The target is a WXG100 family type VII secretion target from Ornithinimicrobiaceae, or possibly one domain of that protein. Its site is a long helical face with an adjoining loop, where aliphatic and aromatic side chains lie among charged ones.

Target sequence: MTTPEQKRERARQLREVARTISDKAELLDDDIDTLLERYPENPDGVWWGTSAAEFYDGVRDVRRDVRTLRTDVLDYAQDCRDRAQDLEDQADTQEATEAGEG

Starting design, a 92-residue minibinder: EEFRELFELIRKLRETFAAVPEKSSEDDSEDSEGRRAISRELISALRTAFSIARDVEKINPSSSPTAEPKEQLIEKIMDLAKEIYDQIKAFA

The predicted pose of the binder on its target:
């Protein structure tokens, strides 16, 4: 059985990872989400148009899949925060028991 | 393991990107500059995704009987990496 101090340390690590991956997922989504506004498909590219359309279709697919990944990362980060809270609750209970109620 | 596969994809992308002629005839082509800039952003996105996977990998697995969301998340990142690789390779 881990000590209350070990549980609190693991909880802190979980919250740190949760914050870090959430920040990275948000940055990734923001960068990709505005990509086509910054580099729009050439509306005049009649000669270039078919190859450009295929390229931009692929980029739009990546953007959609990045949005899905962001959601999945944020869900996992929330799971980490929930687990961290559970570990802190367990540590509190263990300390109360060790204080003589046990 | 899964990280070795992802690392190899990133290495291949760097080699493929380096093999593309740089600027030999793109002095006034806005489309060429756009595709190159988008490719750079996609490579950057791949590096960010890999960094997320590395952070997730560091978490000790719970002994919970629930599904393994850590492994499922890493698999989704690998799928995204392959998708980005295919996109950049198609235009290298």
């Amino acid at each position: 059985m881990t000590t209350p101090e070990q549980k609190r340390e693991r909880a802190r690590q979980l919250r740190e990872v949760a914050r870090t991956i959430s920040d990275k997922a948000e940055l990734l989504d923001d960068d990709i989400d505005t990509l086509l506004e910054r580099y729009p498909e050439n509306p005049d590219g009649v000669w270039w148009g078919t190859s450009a359309a295929e390229f931009y279709d692929g980029v739009r697919d990546v953007r959609r899949d990045v949005r899905t990944l962001r959601t999945d990362v944020l869900d996992y980060a929330q799971d980490c925060r929930d687990r961290a809270q559970d570990l802190e609750d367990q540590a509190d209970t263990q300390e109360a028991t060790e204080a003589g109620e046990g | 393991e899964e990280f070795r596969e992802l690392f190899e994809l990133i290495r291949k992308l760097r080699e493929t990107f380096a093999a593309v002629p740089e600027k030999s005839s793109e002095d006034d082509s806005e489309d060429s500059e756009g595709r190159r800039a988008i490719s750079r952003e996609l490579i950057s996105a791949l590096r960010t995704a890999f960094s997320i996977a590395r952070d997730v990998e560091k978490i000790n697995p719970s002994s919970s009987p629930t599904a393994e969301p850590k492994e499922q998340l890493i698999e989704k990142i690998m799928d995204l990496a392959k998708e980005i690789y295919d996109q950049i390779k198609a235009f290298a």

All structures and binding outcomes here are computed, not measured. Each variant is compared with its parent, the best design so far. Replaced residues belong to the binder, whose second and third helices face the site, and the residues they touch belong to the target.

The first variant is p.Arg35Tyr + p.Leu42Val + p.Ala45Val. In the parent, Arg35 rests on Trp48 and Phe55, Leu42 grazes Ile32 and Val62, and Ala45 meets Ile32. The predicted verdict is an impaired binder. Val45 adds Leu28 and Val66, but Tyr35 keeps only Phe55, and binder Ile38 leaves Leu35 and Tyr39. The losses near the target's loop may outweigh the gain.

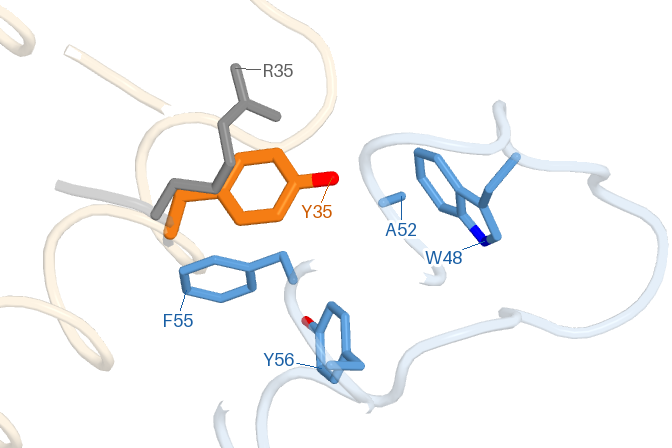
Close-up of p.Arg35Tyr with target Trp48, Ala52, Phe55 and Tyr56, showing the old side chain in gray, the new in orange and the target in blue. The close-ups each come from a single predicted structure, whose polar contacts are dashed; the text goes by what most predictions agree on, which may be fewer bonds.

In p.Pro69Ala + p.Phe91Trp, the old residues lie against Tyr76 and Phe55, respectively. Binding is expected to be maintained. Both new side chains keep those partners, so the larger ring at 91 apparently finds nothing extra.

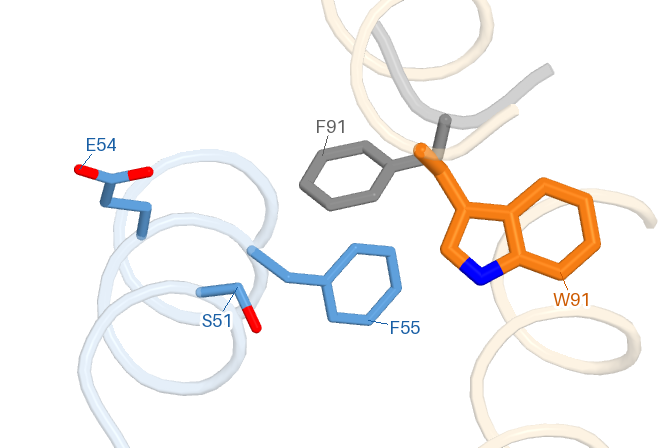
Close-up of p.Phe91Trp with target Ser51, Glu54 and Phe55.

The variant p.Pro69Gly + p.Leu80Ala + p.Phe91Leu revisits both positions and also trims Leu80, which sits on Val66. According to the model, binding decreases. Leu91 still reaches Phe55, but Gly69 only brushes Tyr76, and Ala80 only brushes Leu69. Thinner packing at these two spots is a plausible cause.

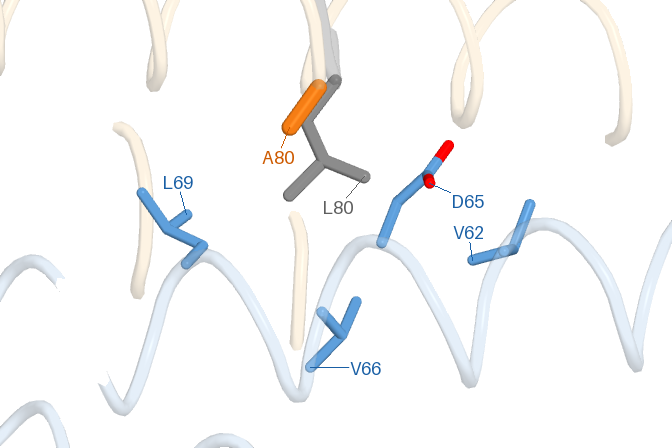
Close-up of p.Leu80Ala with target Val62, Asp65, Val66 and Leu69.

Next is p.Glu41Arg + p.Asn60Phe. Glu41 touches Leu35 and pairs with Arg38, but lies near the like-charged Asp31; Asn60 skims Arg10. Predicted association is disfavored relative to the parent. Arg41 hydrogen-bonds to the backbone of Leu27 and Leu28, and Phe60 finds Tyr76. However, the salt bridge goes, and binder Ile38 again leaves Leu35 and Tyr39, which may cost more.

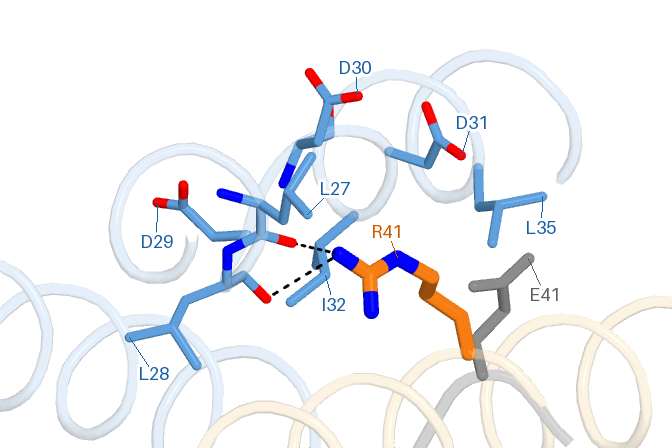
Close-up of p.Glu41Arg with target Leu27, Leu28, Asp29, Asp30, Asp31, Ile32 and Leu35.

In p.Asp31Leu + p.Lys70Ile + p.Ile77Leu, binder Asp31 starts out hydrogen-bonded to Asn42 and against Trp48, with Lys70 on Tyr76 and Ile77 on Leu69. The calculation suggests far poorer binding. Leu31 moves to Trp47, Ile70 has no lasting partner, and Leu77 hardly reaches Leu69. Greasier or reshaped side chains apparently fit less well here, though no single replacement can be blamed.

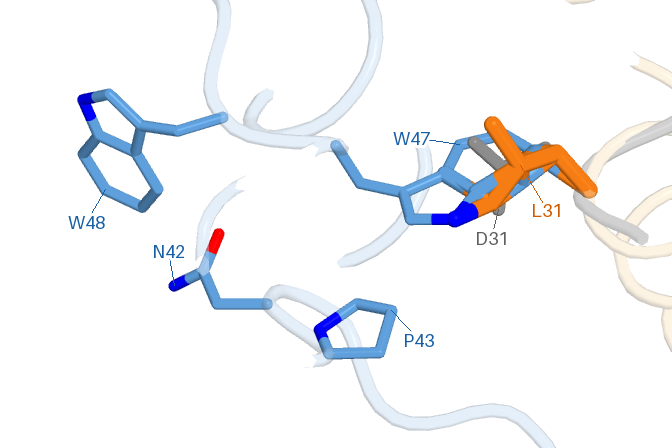
Close-up of p.Asp31Leu with target Asn42, Pro43, Trp47 and Trp48.

The variant p.Glu41Leu + p.Ser63Asp + p.Gln87Leu changes the glutamate between target Asp31 and Arg38, a loop serine with no regular partner, and a glutamine that touches Gly58 and hydrogen-bonds to the Phe55 backbone. The model suggests enhanced recognition. Leu41 keeps Leu35 without the charge repulsion, Asp63 forms a salt bridge with Arg10 and touches Leu14, and Leu87 covers Phe55, Gly58 and Val59. Each suits its surroundings and could contribute. All three carry forward in the new parent.

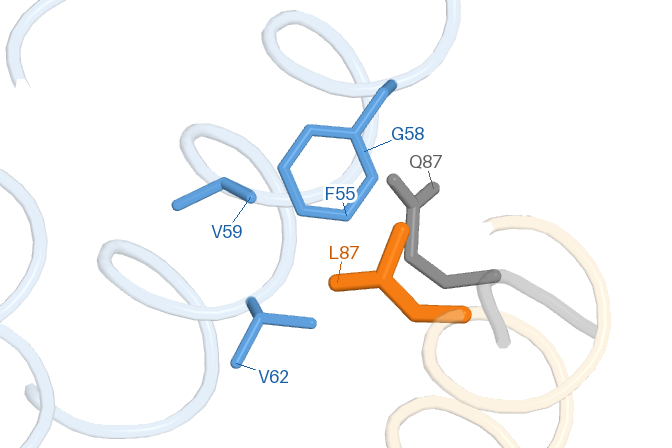
Close-up of p.Gln87Leu with target Phe55, Gly58, Val59 and Val62.

In p.Leu73Arg + p.Lys76Arg + p.Glu83Gln, Leu73 initially lies on Asp72 and Tyr76, Lys76 pairs with Asp72, and Glu83 touches Val62 near the acidic Asp65. The computed verdict is an equivalent binder. Arg76 preserves the salt bridge and Gln83 removes a repulsion, while Arg73 holds no stable contact. Gains and losses may cancel.

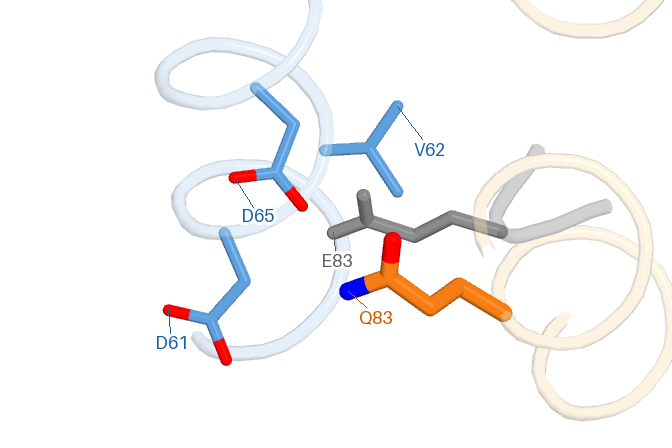
Close-up of p.Glu83Gln with target Asp61, Val62 and Asp65.

The variant p.Ala45Glu + p.Ala49Ser + p.Lys58Met alters lightly engaged positions: Ala45 grazes Leu28, Asp31 and Ile32, and the others touch nothing consistently. Binding is predicted to hold roughly steady. Glu45 settles on Leu28, Ser49 skims Leu28 and Leu69, and Met58 stays free, apparently adding too little to matter.

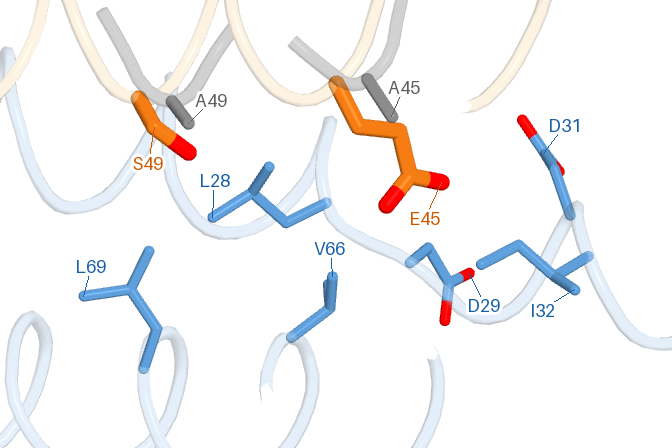
Close-up of p.Ala45Glu + p.Ala49Ser with target Leu28, Asp29, Asp31, Ile32, Val66 and Leu69.

With p.Ala49Thr + p.Lys76Arg + p.Leu87Val, the residues replaced are the unengaged Ala49, the lysine paired with Asp72, and the leucine over Phe55, Gly58 and Val59. The model leaves binding essentially unaffected. Thr49 just reaches Leu28, Arg76 retains the pairing, and Val87 gives up Val59. The shorter side chain at 87 seems tolerable in this combination.

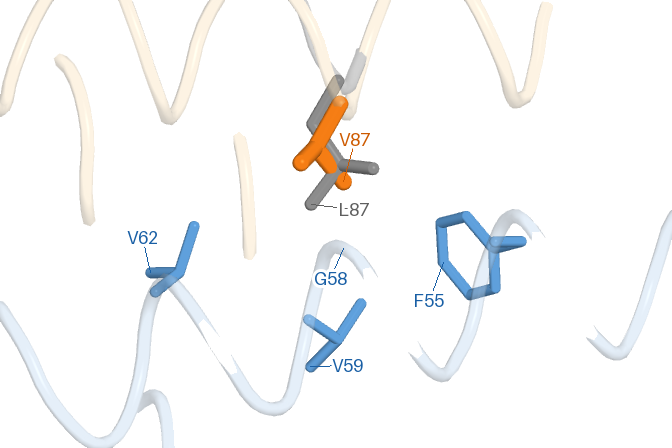
Close-up of p.Leu87Val with target Phe55, Gly58, Val59 and Val62.

The variant p.Ala49His + p.Leu80Asn changes the same free alanine and a leucine now lying on Asp65, Val66 and Leu69. Predicted association is favored over the parent. His49 rests on Leu28, which serine and threonine only brushed. Asn80 stays against Asp65 and Leu69 and hydrogen-bonds to the Asp65 backbone, which alanine's side chain could not do. Binder Ile52 also gains Leu28. Either replacement may be responsible, and both pass into the new parent.

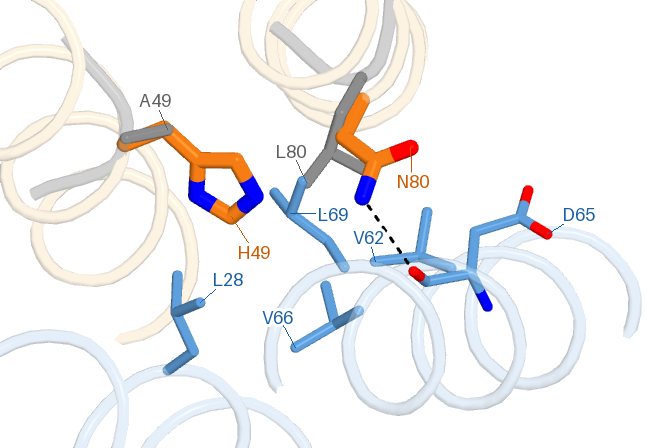
Close-up of p.Ala49His + p.Leu80Asn with target Leu28, Val62, Asp65, Val66 and Leu69.

In p.Ile52Tyr + p.Ser62Thr, Ile52 begins among Ile21, Lys24, Leu28 and Val73, while Ser62 grazes Arg83. The calculation suggests much poorer binding and yields no reliable arrangement of the complex. New contacts cannot be read, but tyrosine is plausibly too bulky for the space isoleucine fills.

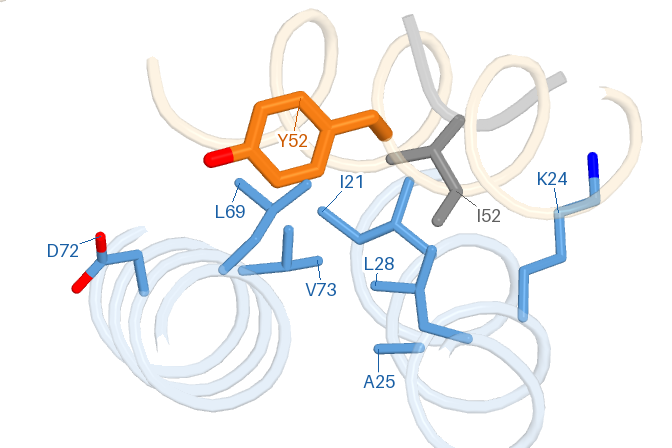
Close-up of p.Ile52Tyr, laid onto the parent's pose, with target Ile21, Lys24, Ala25, Leu28, Leu69, Asp72 and Val73.

The variant p.Leu41Lys + p.Leu73Ile replaces a leucine against Asp31, Thr34, Leu35 and Tyr39 and another against Asp72, Val73 and Tyr76. The model suggests severely hindered recognition. The binder shifts, and neither new residue keeps a partner. Since arginine at 41 also came with a setback, positive charge may suit this largely nonpolar spot poorly, though branching at 73 could contribute.

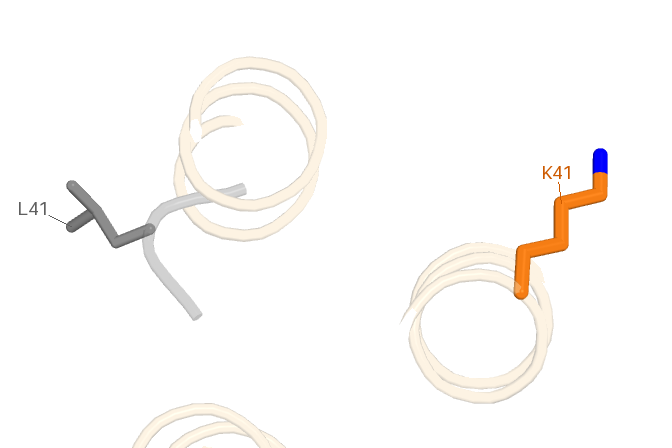
Close-up of p.Leu41Lys, with the parent laid onto the new pose and no target residue near enough to draw.

In p.Leu42Lys + p.Ile77Phe, Leu42 starts on Leu35 and Phe55, and Ile77 on Leu69. The predicted verdict is a badly impaired binder, with no dependable placement on the target. Burying a charge at 42 or crowding 77 with a ring could each explain it.

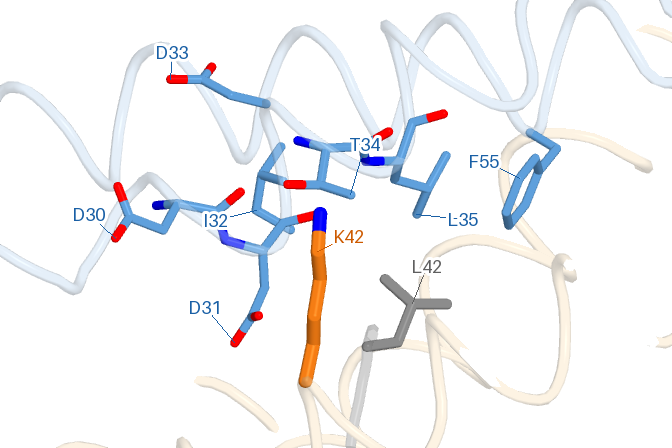
Close-up of p.Leu42Lys, laid onto the parent's pose, with target Asp30, Asp31, Ile32, Asp33, Thr34, Leu35 and Phe55.

Next comes p.Lys70Arg + p.Glu83Trp + p.Leu87Val. Lys70 now skims Tyr76, Glu83 lies near Asp65, and Leu87 spans Phe55, Gly58, Val59 and Val62. Binding is expected to be reduced. Arg70 gains a hold on Tyr76 and Trp83 on Asp61 and Val62, but Val87 loses both valines, and binder Ser44 and Ala45 lose hydrogen bonds to target Asp31. Valine was tolerated earlier, so its companions or the changed parent probably matter.

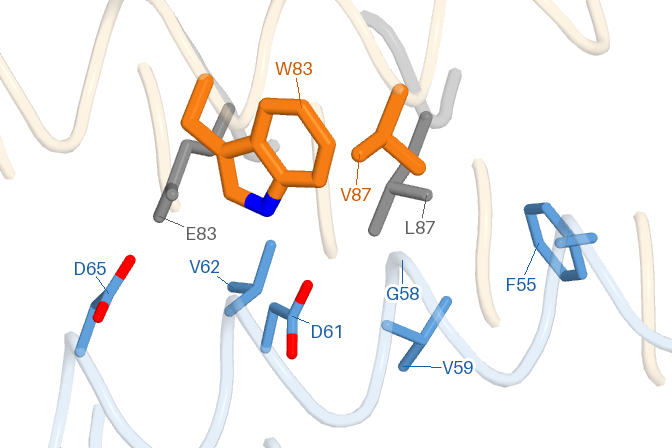
Close-up of p.Glu83Trp + p.Leu87Val with target Phe55, Gly58, Val59, Asp61, Val62 and Asp65.

In p.Asp55Glu + p.Glu83Asp + p.Phe91Ser, Asp55 initially hydrogen-bonds to Thr20, touches Ile21 and pairs with Lys24; Glu83 neighbors Asp65, and Phe91 meets Phe55. According to the model, binding is about unchanged. Glu55 rests on Thr20 and Ile21 without the polar links, Asp83 remains near Asp65, and Ser91 still touches Phe55. A new salt bridge from binder Asp63 to Arg83 may compensate, and a ring at 91 seems dispensable.

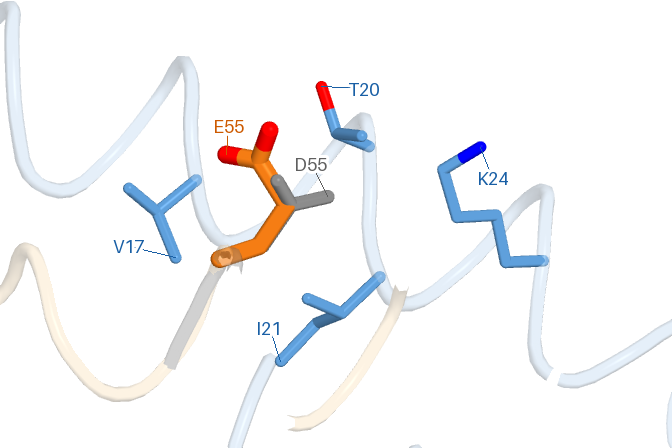
Close-up of p.Asp55Glu with target Val17, Thr20, Ile21 and Lys24.

The variant p.Ala45Ser + p.Asp55Lys changes that same aspartate and an alanine whose backbone hydrogen-bonds to target Asp31. Predicted association is strongly disfavored, and no trustworthy complex emerges. Lysine would face the like-charged Lys24, a likely cause, although the serine is not tested alone.

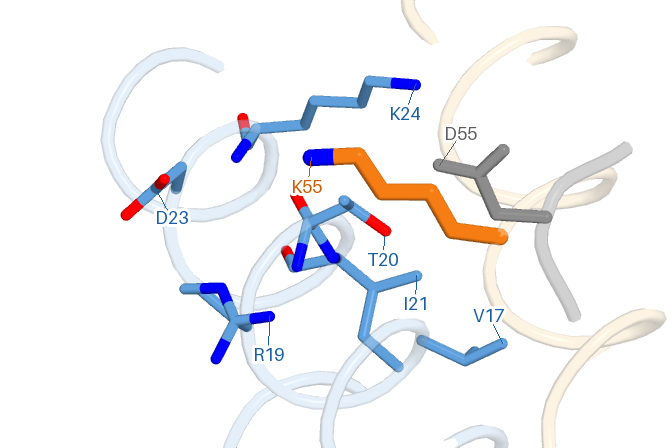
Close-up of p.Asp55Lys, laid onto the parent's pose, with target Val17, Arg19, Thr20, Ile21, Asp23 and Lys24.

In p.Leu73Gln + p.Glu83Asn + p.Phe91Ile, the old residues sit on Asp72, Val73 and Tyr76, beside Asp65, and on Phe55, respectively. The calculation suggests far poorer binding. The binder moves: Gln73 keeps only Tyr76, Asn83 grazes Val62 and Asp65, and Ile91 adds Trp48. Binder Leu42 also leaves Phe55. Each position has accepted other replacements, including arginine at 73, so the contacts do not explain the size of the drop.

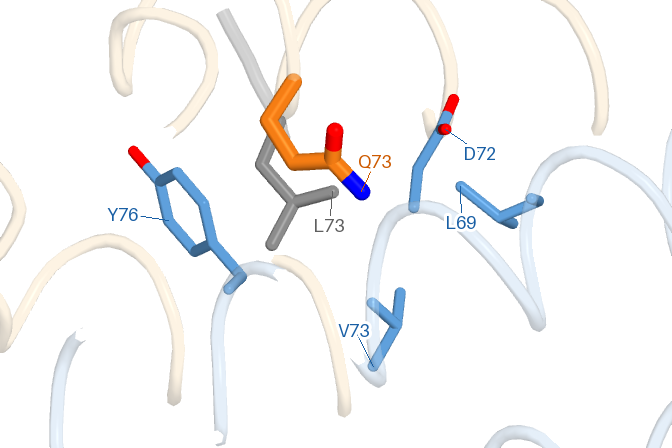
Close-up of p.Leu73Gln with target Leu69, Asp72, Val73 and Tyr76.

The variant p.Ile52Glu + p.Asp55Trp replaces the isoleucine among Ile21, Lys24, Leu28 and Val73 and the aspartate linked to Thr20 and Lys24. The model suggests greatly hindered recognition and cannot place the binder with confidence. Glutamate would put a charge in a mostly nonpolar pocket, while tryptophan adds bulk and removes the acid facing Lys24; either could be at fault.

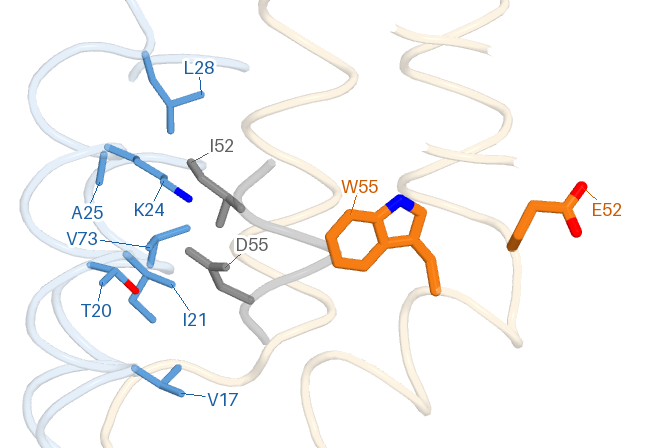
Close-up of p.Ile52Glu + p.Asp55Trp, laid onto the parent's pose, with target Val17, Thr20, Ile21, Lys24, Ala25, Leu28 and Val73.

The best design overall carries p.Glu41Leu + p.Ala49His + p.Ser63Asp + p.Leu80Asn + p.Gln87Leu. It is predicted to bind better than the start, and its interface is modelled with confidence.

Final design: EEFRELFELIRKLRETFAAVPEKSSEDDSEDSEGRRAISRLLISALRTHFSIARDVEKINPSDSPTAEPKEQLIEKIMDNAKEIYDLIKAFA

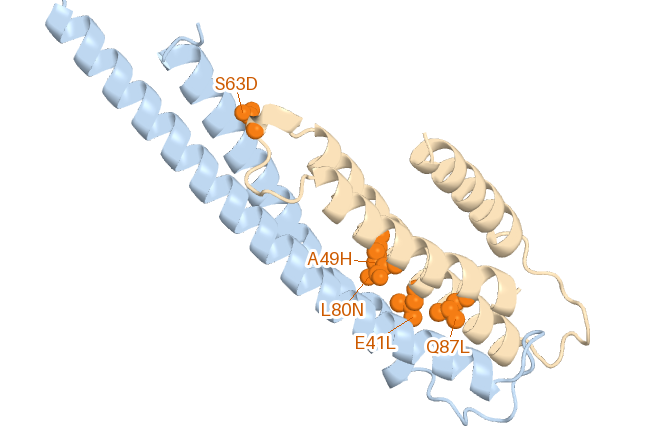
The whole final complex, with the target in pale blue, the binder in pale orange and side chains that differ from the start as orange spheres.

The predictions favor a binder that lays aliphatic side chains along this face: Ile38, Leu41 and Leu42 around target Leu35, Ile52 between target Ile21, Leu28 and Val73, Ile77 on target Leu69, and Leu87 over target Phe55 to Val62. Binder Leu73 on target Tyr76 and His49 on target Leu28 extend the packing. Around it, they favor matched polar groups: acids at binder 55 and 63 facing target Lys24 and Arg10, a base at binder 76 facing target Asp72, and Asn80 reaching the backbone of target Asp65. Binder 91 accepts side chains as different as serine and tryptophan in some combinations, and removing the acid at 83 brings no evident gain.

The changes to avoid are positive charge at binder 41, 42 or 55, a bulky ring at 52, 55 or 77, an acid at 52, and reshaping Ile77 even to leucine. Because every variant combines replacements, these preferences are inferences from groups of changes.